# Designing a minibinder against a prolyl oligopeptidase family enzyme

The target is a prolyl oligopeptidase family serine peptidase from an uncultured *Acetatifactor* species.

Target sequence: MIDFYGLADMTISISEQEGDDIVPPWMLEEVLGVRYSREQAVSASALYQVTSSAPPHMILHGTNDHTVPMEQSVAYYEKLVEQGVRADLIEIERAQHGDDLFCQNQVKDKVIAFMR

Starting binder: GIDLNIRIRESRRGHYFLTFFVRLSDGREYEINAMMESAVEAARLYDFIIDTAIELDDVNPEDVIVDVTVINDDGTTTTNTRQRYLPSRRRRHQ

Predicted complex (target, then binder):
Amino acid sequence: MIDFYGLADMTISISEQEGDDIVPPWMLEEVLGVRYSREQAVSASALYQVTSSAPPHMILHGTNDHTVPMEQSVAYYEKLVEQGVRADLIEIERAQHGDDLFCQNQVKDKVIAFMR
Amino acid sequence: GIDLNIRIRESRRGHYFLTFFVRLSDGREYEINAMMESAVEAARLYDFIIDTAIELDDVNPEDVIVDVTVINDDGTTTTNTRQRYLPSRRRRHQ
Repeated sequence: MIDFYGLADMTISISEQEGDDIVPPWMLEEVLGVRYSREQAVSASALYQVTSSAPPHMILHGTNDHTVPMEQSVAYYEKLVEQGVRADLIEIERAQHGDDLFCQNQVKDKVIAFMR
Repeated sequence: GIDLNIRIRESRRGHYFLTFFVRLSDGREYEINAMMESAVEAARLYDFIIDTAIELDDVNPEDVIVDVTVINDDGTTTTNTRQRYLPSRRRRHQ
């Protein structure tokens, strides 16, 4: 499983957040629908689907992502490790969401090594 | 050769949700997920994943078959076989 700057926890809302770690409400509506329930958010969130039988994961995220906070991928990685699943977290320094820095050769080499 | 099945959902705000299902010549399979903010970013990642799979599997690029399925807002789908590029109305040259 390879995840590029994904949204792992869709249950986070403005009322439960302090600071800049908020997933924008419009993004949750695009994924879940306009009147989504918390149960729908839990069911759609990869974070809450992790079991000890999950396949190996590679998770890539930019440290300067202002669309999807990097904390989304950090939480996902920590959950995988907690469940004993092999996981790699690849942080791309200063990369933004969808940045061309993810398409560089050193990233390709890491992806190839993971897929072998 | 390599089989790629790419599912693309374009939102009303112009975001792209991509899932790549990659099957290598030896039968190994992988799932790659991404969300992109533009067609340019989506095309760049698309090309990167295809090029990565070609290098990993050491195949002739001409032997790569790509199935692209677009998931519309109403849940209907459109599938286009043997396409390397993401579907876009601008790429059709009206």

Every structure and outcome here comes from comparing computer predictions, not from measurement.

## Trial 1

The starting binder takes two mutations, Ala34 to Phe and Glu55 to Phe. Ala34 grazes target Phe4 and Tyr5, while Glu55, on the binder's helix, touches target Ile112 and forms a salt bridge with Lys108.

Computed binding goes down, so the starting design remains the parent. Phe34 meets target Phe4 and Phe55 meets Ile112, but the bridge to Lys108 is gone and binder Leu45 loses contact with Phe4. Either the missing charge pair or crowding could be responsible.

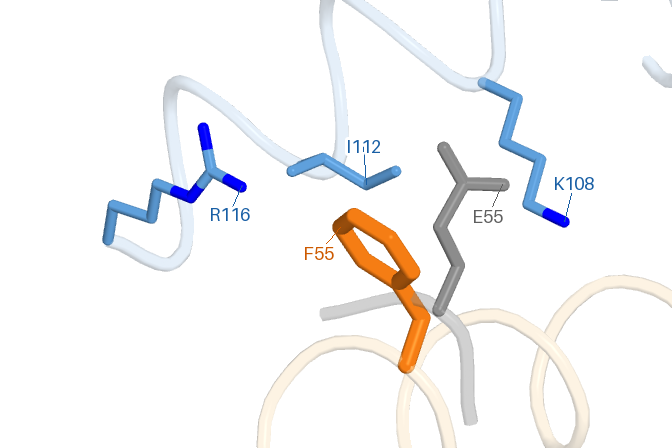
Glu55 to Phe, with the old side chain gray, the new one orange, and target Lys108, Ile112 and Arg116 blue. In every panel, a dashed line is a polar contact in that particular model; the discussion ignores those that don't recur across predictions.

## Trial 2

The binder mutations are Glu31 to Gln and Leu45 to Met. Glu31, in the third strand, touches target Met1 and pairs its backbone with Ile2; Leu45 reaches target Phe4 from the helix.

This design is predicted to bind better and becomes the parent. Both new residues keep the old contacts, leaving the gain without an obvious explanation. Flexible methionine may simply fit the aromatic ring more comfortably.

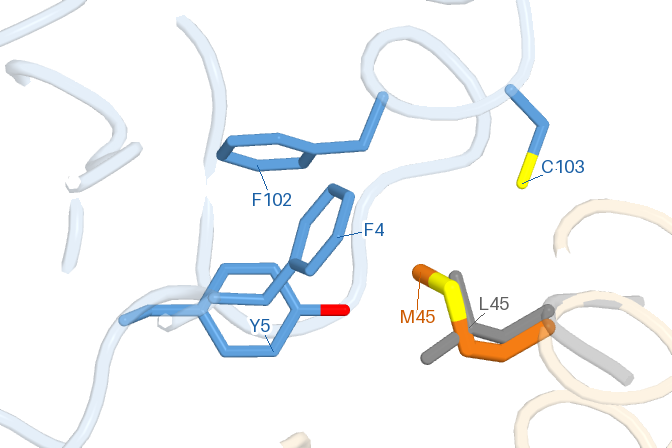
Leu45 to Met beside target Phe4, Tyr5, Phe102 and Cys103.

## Trial 3

Val22 to Ile enlarges a residue in the binder's second strand that only brushes target Met115.

Computed binding is about the same, and the parent stays. Isoleucine does settle against Met115, but this small addition of nonpolar contact apparently counts for little.

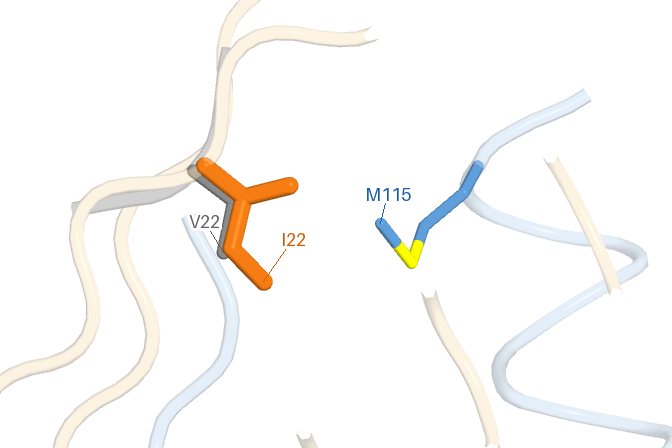
Val22 to Ile next to target Met115.

## Trial 4

The binder receives Arg28 to Glu, Tyr30 to Phe and Arg44 to Lys. Arg28 hydrogen-bonds to the backbone of target Met115 and Arg116, and Tyr30 to that of Met115. Arg44 lies against target Asp100 and Cys103.

The variant is predicted to bind worse and is dropped. Lys44 forms a salt bridge with Asp100 but leaves Cys103, and neither Glu28 nor Phe30 has a side chain that can donate the old hydrogen bonds. Losing those bonds together is a plausible cause.

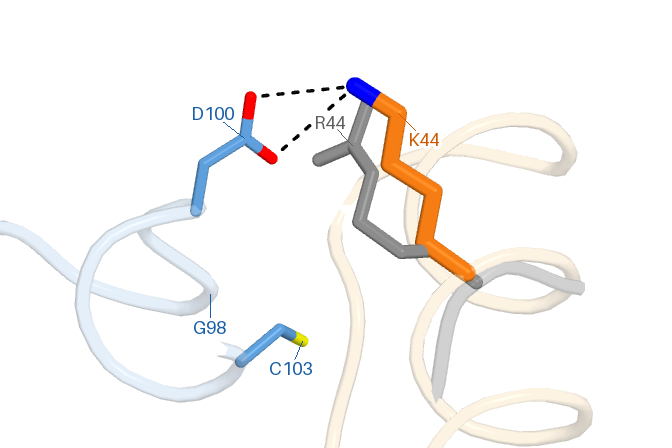
Arg44 to Lys near target Gly98, Asp100 and Cys103.

## Trial 5

Met36 to Asn changes a third-strand binder residue that rests on target Tyr5 and Gly98.

Computed binding goes up, and Asn36 is carried forward. It hydrogen-bonds to target Tyr5, which binder Ala34 and Met45 now also contact, while binder Glu41 regains target Gly98. The shorter, polar side chain probably lets the surrounding surfaces sit closer.

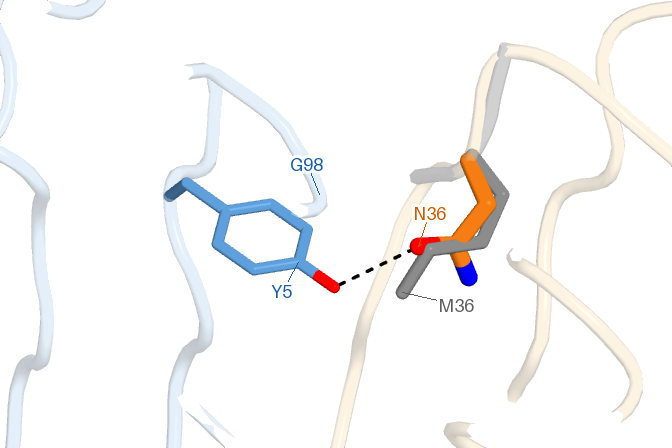
Met36 to Asn with target Tyr5 and Gly98.

## Trial 6

The flanking binder residues change next: Met35 to Pro and Glu37 to Leu. Met35 touches target Met27 and His97; Glu37 touches target His97 and hydrogen-bonds to Thr67.

With this pair the binder is predicted to bind better, giving a new parent. Both new side chains contact target Tyr5, and Pro35 also meets Gly6 while keeping a backbone hydrogen bond to His97. Binder Asn36 trades its bond to Tyr5 for a backbone bond to His97. Nonpolar cover for the tyrosine ring may outweigh the lost contacts, though neither mutation is tested alone.

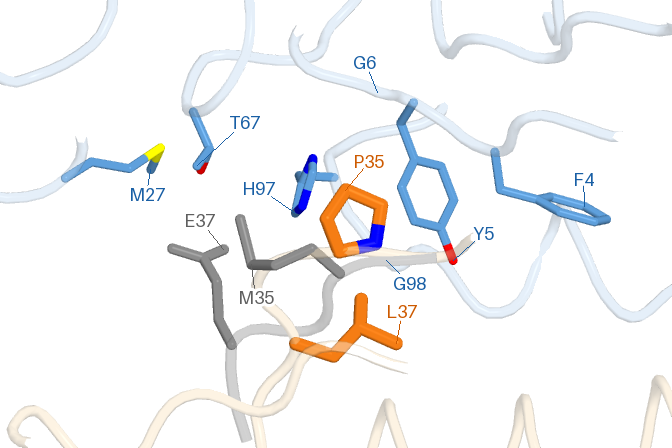
Met35 to Pro and Glu37 to Leu among target residues including Tyr5, Gly6, Met27, Thr67 and His97.

## Trial 7

This trial combines His15 to Phe, Val40 to Arg and Asp51 to Glu in the binder. His15 leans on target Trp26, whereas the two helix residues have no stable target contact.

Computed binding rises, and all three join the parent. Phe15 stays against Trp26, Arg40 forms a salt bridge with target Asp100, and Glu51 finds no partner. Both the more hydrophobic ring and the new charge pair are reasonable explanations.

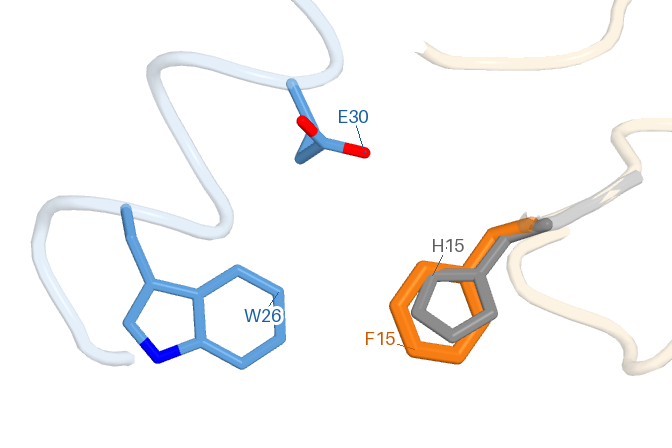
His15 to Phe beside target Trp26 and Glu30.

## Trial 8

Asn5 to Arg is paired with Tyr30 to Phe. Binder Asn5 makes no lasting target contact, while Tyr30 touches target Met115 and bonds to its backbone.

Predicted binding hardly moves, so neither is kept. Phe30 loses the hydrogen bond but contacts target Phe114 as well as Met115, and Arg5 remains unengaged. The hydroxyl seems dispensable, at least with binder Arg28 present.

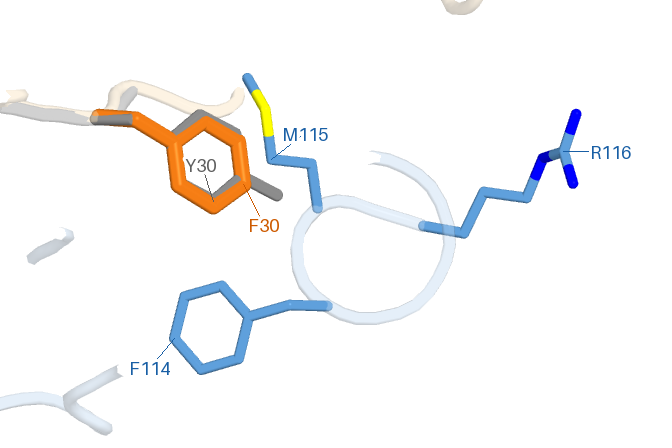
Tyr30 to Phe with target Phe114, Met115 and Arg116.

## Trial 9

The binder mutations are Leu24 to Tyr, Arg28 to Lys and Glu41 to Arg. Leu24 has no regular target partner, Arg28 holds the backbone of target Met115 and Arg116, and Glu41 sits against target Gly98.

Computed binding falls, leaving the parent in place. Tyr24 reaches Met115 and Arg41 bonds to the backbone of target His97, but Lys28 loses arginine's hydrogen bonds and binder Leu56 slips off target Ile112. The larger residues may disturb the existing fit.

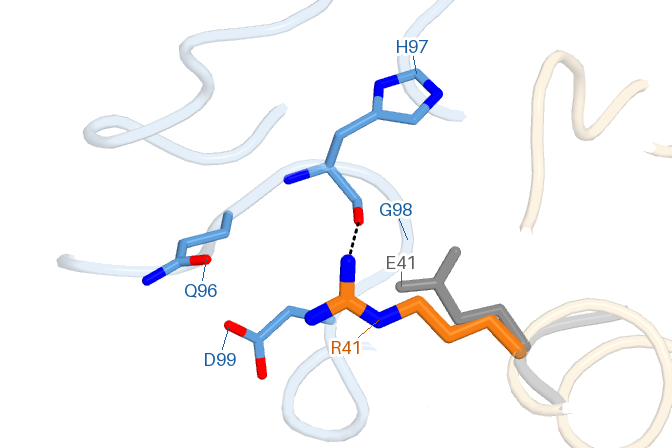
Glu41 to Arg near target Gln96, His97, Gly98 and Asp99.

## Trial 10

Here Tyr30 to Phe comes with Tyr46 to Ile. Binder Tyr30 bonds to target Met115; Tyr46, in the binder's helix, does not consistently touch the target.

The result is predicted to bind worse and is set aside. Phe30 retains only its nonpolar contact, Ile46 gains none, and binder Glu55 fits less closely against target Lys108. Since Phe30 is tolerated in trial 8, suspicion falls on Ile46, which may alter the binder's internal packing.

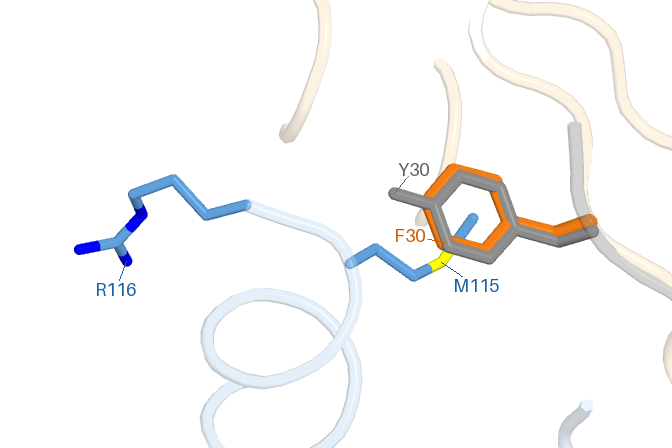
Tyr30 to Phe beside target Met115 and Arg116.

## Trial 11

Arg28 to Lys and Asn33 to Asp both alter the binder's third strand. Arg28 bonds to target Met115 and Arg116, while Asn33 touches target Met1 and pairs its backbone with Ile2 and Phe4.

Computed binding holds roughly level, and the parent is retained. Asp33 preserves the pairing, which uses no side-chain atoms. Lys28 again loses the hydrogen bonds, suggesting that the decline in trial 9 owes more to Tyr24 or Arg41.

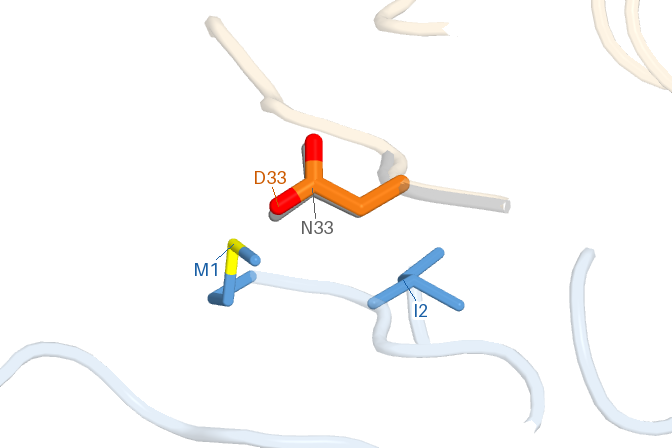
Asn33 to Asp with target Met1 and Ile2.

## Trial 12

The binder takes Leu24 to Met and Ala34 to Phe. Leu24 lacks a firm target contact, and Ala34 now rests against target Tyr5.

Binding is predicted to worsen, and both are discarded. Met24 only skims target Met115. Phe34 contacts target Phe4 and Tyr5, while binder Met45 switches from Phe4 to target Cys103. Position 45 also loses Phe4 in trial 1, so a ring at 34 probably competes for the same space.

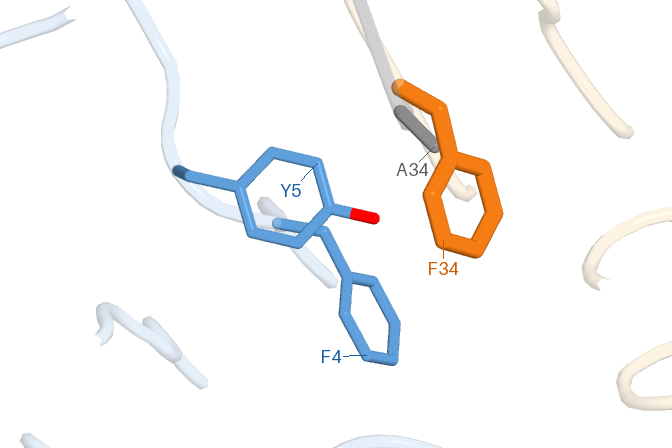
Ala34 to Phe next to target Phe4 and Tyr5.

## Trial 13

Arg28 to His, Asn33 to Lys and Phe48 to Ile enter the binder together. Arg28 bonds to the target's C-terminal backbone and Asn33 to its N-terminal strand. Phe48 spans target Cys103, Val107 and Lys108.

Computed binding goes down; the parent stands. His28 disengages, Lys33 keeps the strand pairing, and Ile48 reaches only Cys103. Because positions 28 and 33 tolerate other changes in trial 11, the lost ring is the leading suspect, though not an isolated one.

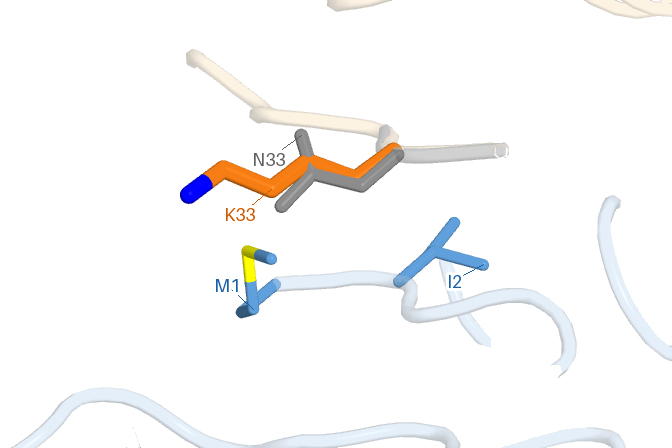
Asn33 to Lys beside target Met1 and Ile2.

## Trial 14

The mutations are Ser11 to Asn and Glu41 to Trp. Binder Ser11 hydrogen-bonds to target Glu30, and binder Glu41 touches target Gly98.

This version is predicted to bind worse and is not kept. Trp41 spreads across target Gly98, Asp99 and Asp100 and bonds to the Gly98 backbone. However, Asn11 loses the bond to Glu30, and binder Phe17 leaves target Val31. Those losses may outweigh what the large ring adds.

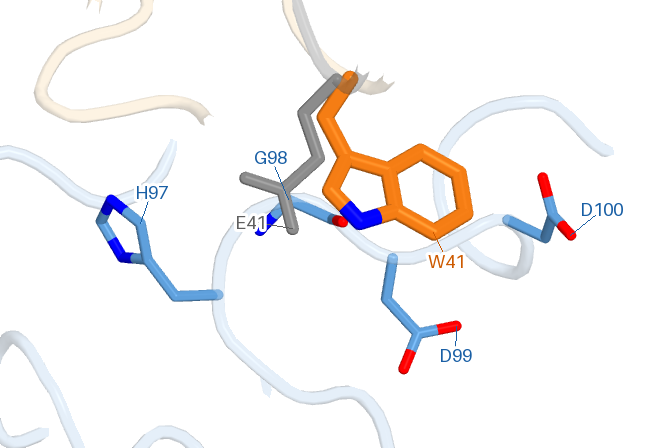
Glu41 to Trp with target His97, Gly98, Asp99 and Asp100.

## Trial 15

Arg9 to Met and Phe15 to Tyr change the binder's first two strands. Arg9 bonds to the backbone of target Glu30, and Phe15 lies on target Trp26.

There is little change in computed binding, so the parent continues. Tyr15 keeps the aromatic contact, while Met9 lets go of the target, suggesting that the arginine's bond is not essential.

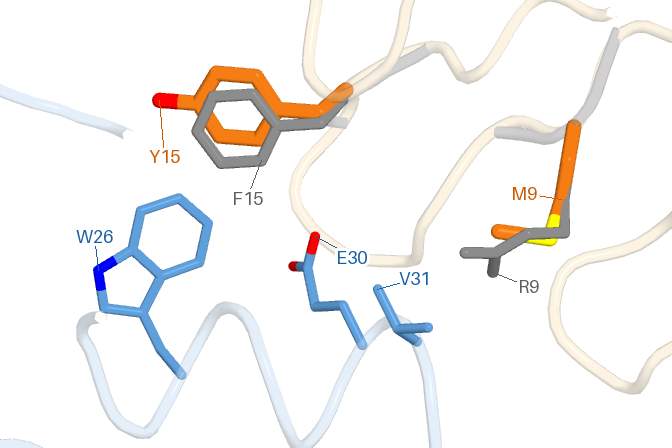
Phe15 to Tyr and Arg9 to Met near target Trp26, Glu30 and Val31.

## Trial 16

Gln31 to Glu restores a starting residue of the binder. Gln31 touches target Met1 and shares backbone hydrogen bonding with Ile2.

The design is predicted to bind about as well as the parent, which keeps Gln31. Glutamate makes the same contacts. This points to Met45 as the likelier source of the gain in trial 2, although the surrounding sequence has since changed.

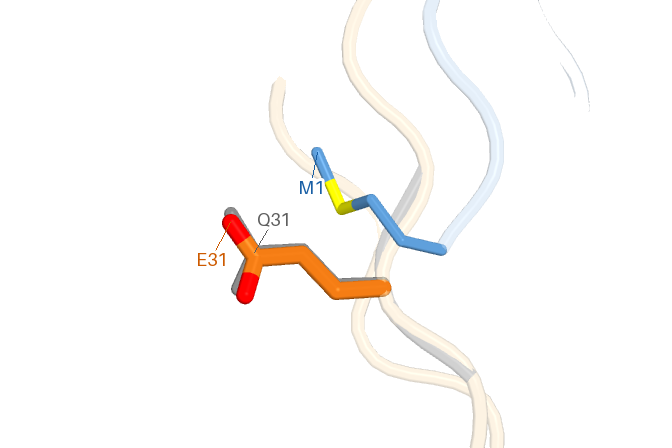
Gln31 to Glu beside target Met1.

## Trial 17

Phe17 to Ile and Phe48 to Glu replace two binder rings. Phe17 contacts target Val31, and Phe48 covers target Cys103, Val107 and Lys108.

Computed binding drops, and the pair is rejected. Ile17 no longer holds Val31, Glu48 touches only Cys103, and binder Thr52 loses target Val111. Together with trial 13, this suggests that position 48 needs a broad hydrophobic side chain, though Ile17 may share the blame.

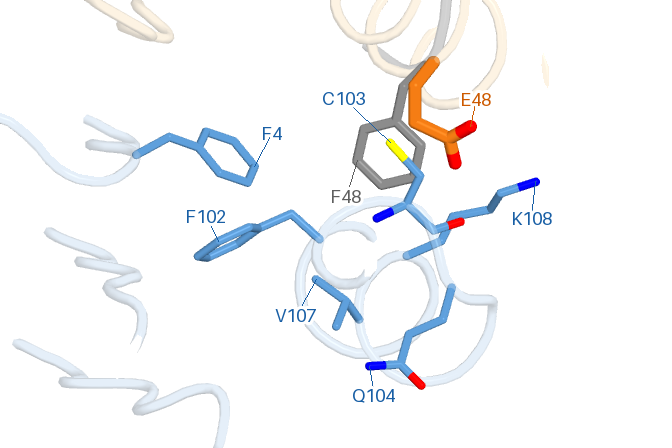
Phe48 to Glu among target Phe4, Phe102, Cys103, Gln104, Val107 and Lys108.

## Trial 18

Thr19 to Ile alters a second-strand binder residue with no persistent target contact.

Computed binding is essentially unchanged, and the parent stays. Isoleucine does not engage the target either, which probably explains the lack of effect.

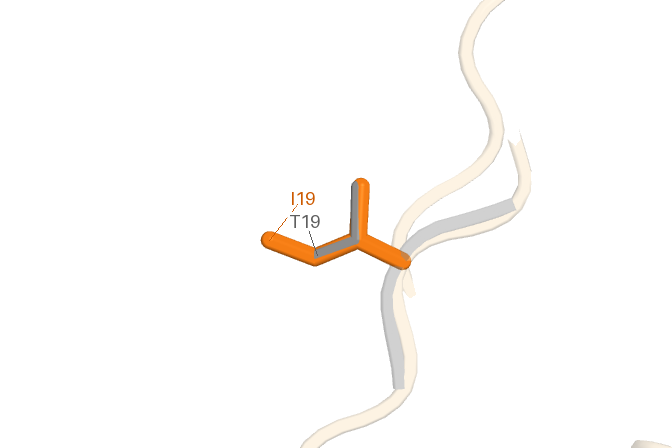
Thr19 to Ile, with no target residue close enough to show.

## What the predictions favor

The best design is the parent from trial 7, which is predicted to bind far better than the start. Its new residues are Phe15, Gln31, Pro35, Asn36, Leu37, Arg40, Met45 and Glu51.

Final binder: GIDLNIRIRESRRGFYFLTFFVRLSDGREYQINAPNLSAREAARMYDFIIETAIELDDVNPEDVIVDVTVINDDGTTTTNTRQRYLPSRRRRHQ

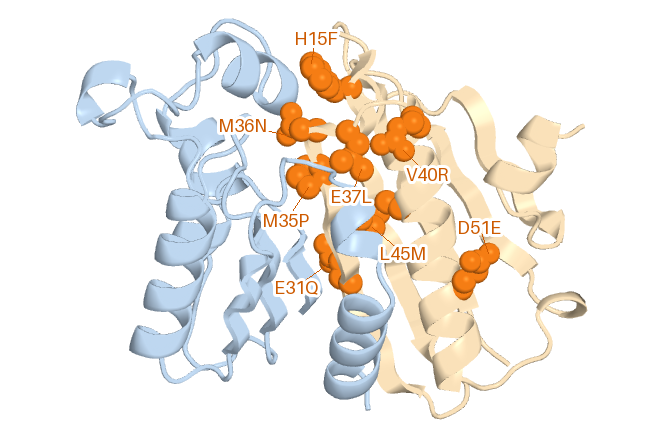
The final complex, with the target pale blue, the binder pale orange and side chains that differ from the start as orange spheres.

The predictions favor a binder strand that pairs with target Ile2 and Phe4 through positions 31 and 33, where side chains can vary. Around it, they favor nonpolar cover for target Phe4 and Tyr5 from binder Ile32, Pro35, Leu37, Met45 and Ile49, with a small residue at 34 and a short polar one at 36.

On the binder's helix, the favored arrangement has an aromatic ring at 48, Thr52 and Leu56 against target Ile112, positive residues at 40 and 44 facing target Asp100, and an acid at 55 facing target Lys108. Aromatic binder residues at 15 and 17 cover target Trp26 and Val31, while binder Ser11 and Arg13 supply polar partners for target Glu30.

The predictions argue against bulky residues at binder positions 24, 34 and 41, and against removing the rings at 17, 46 and 48, although each warning rests on combined mutations. A new contact often brings no predicted gain when established ones are lost alongside it.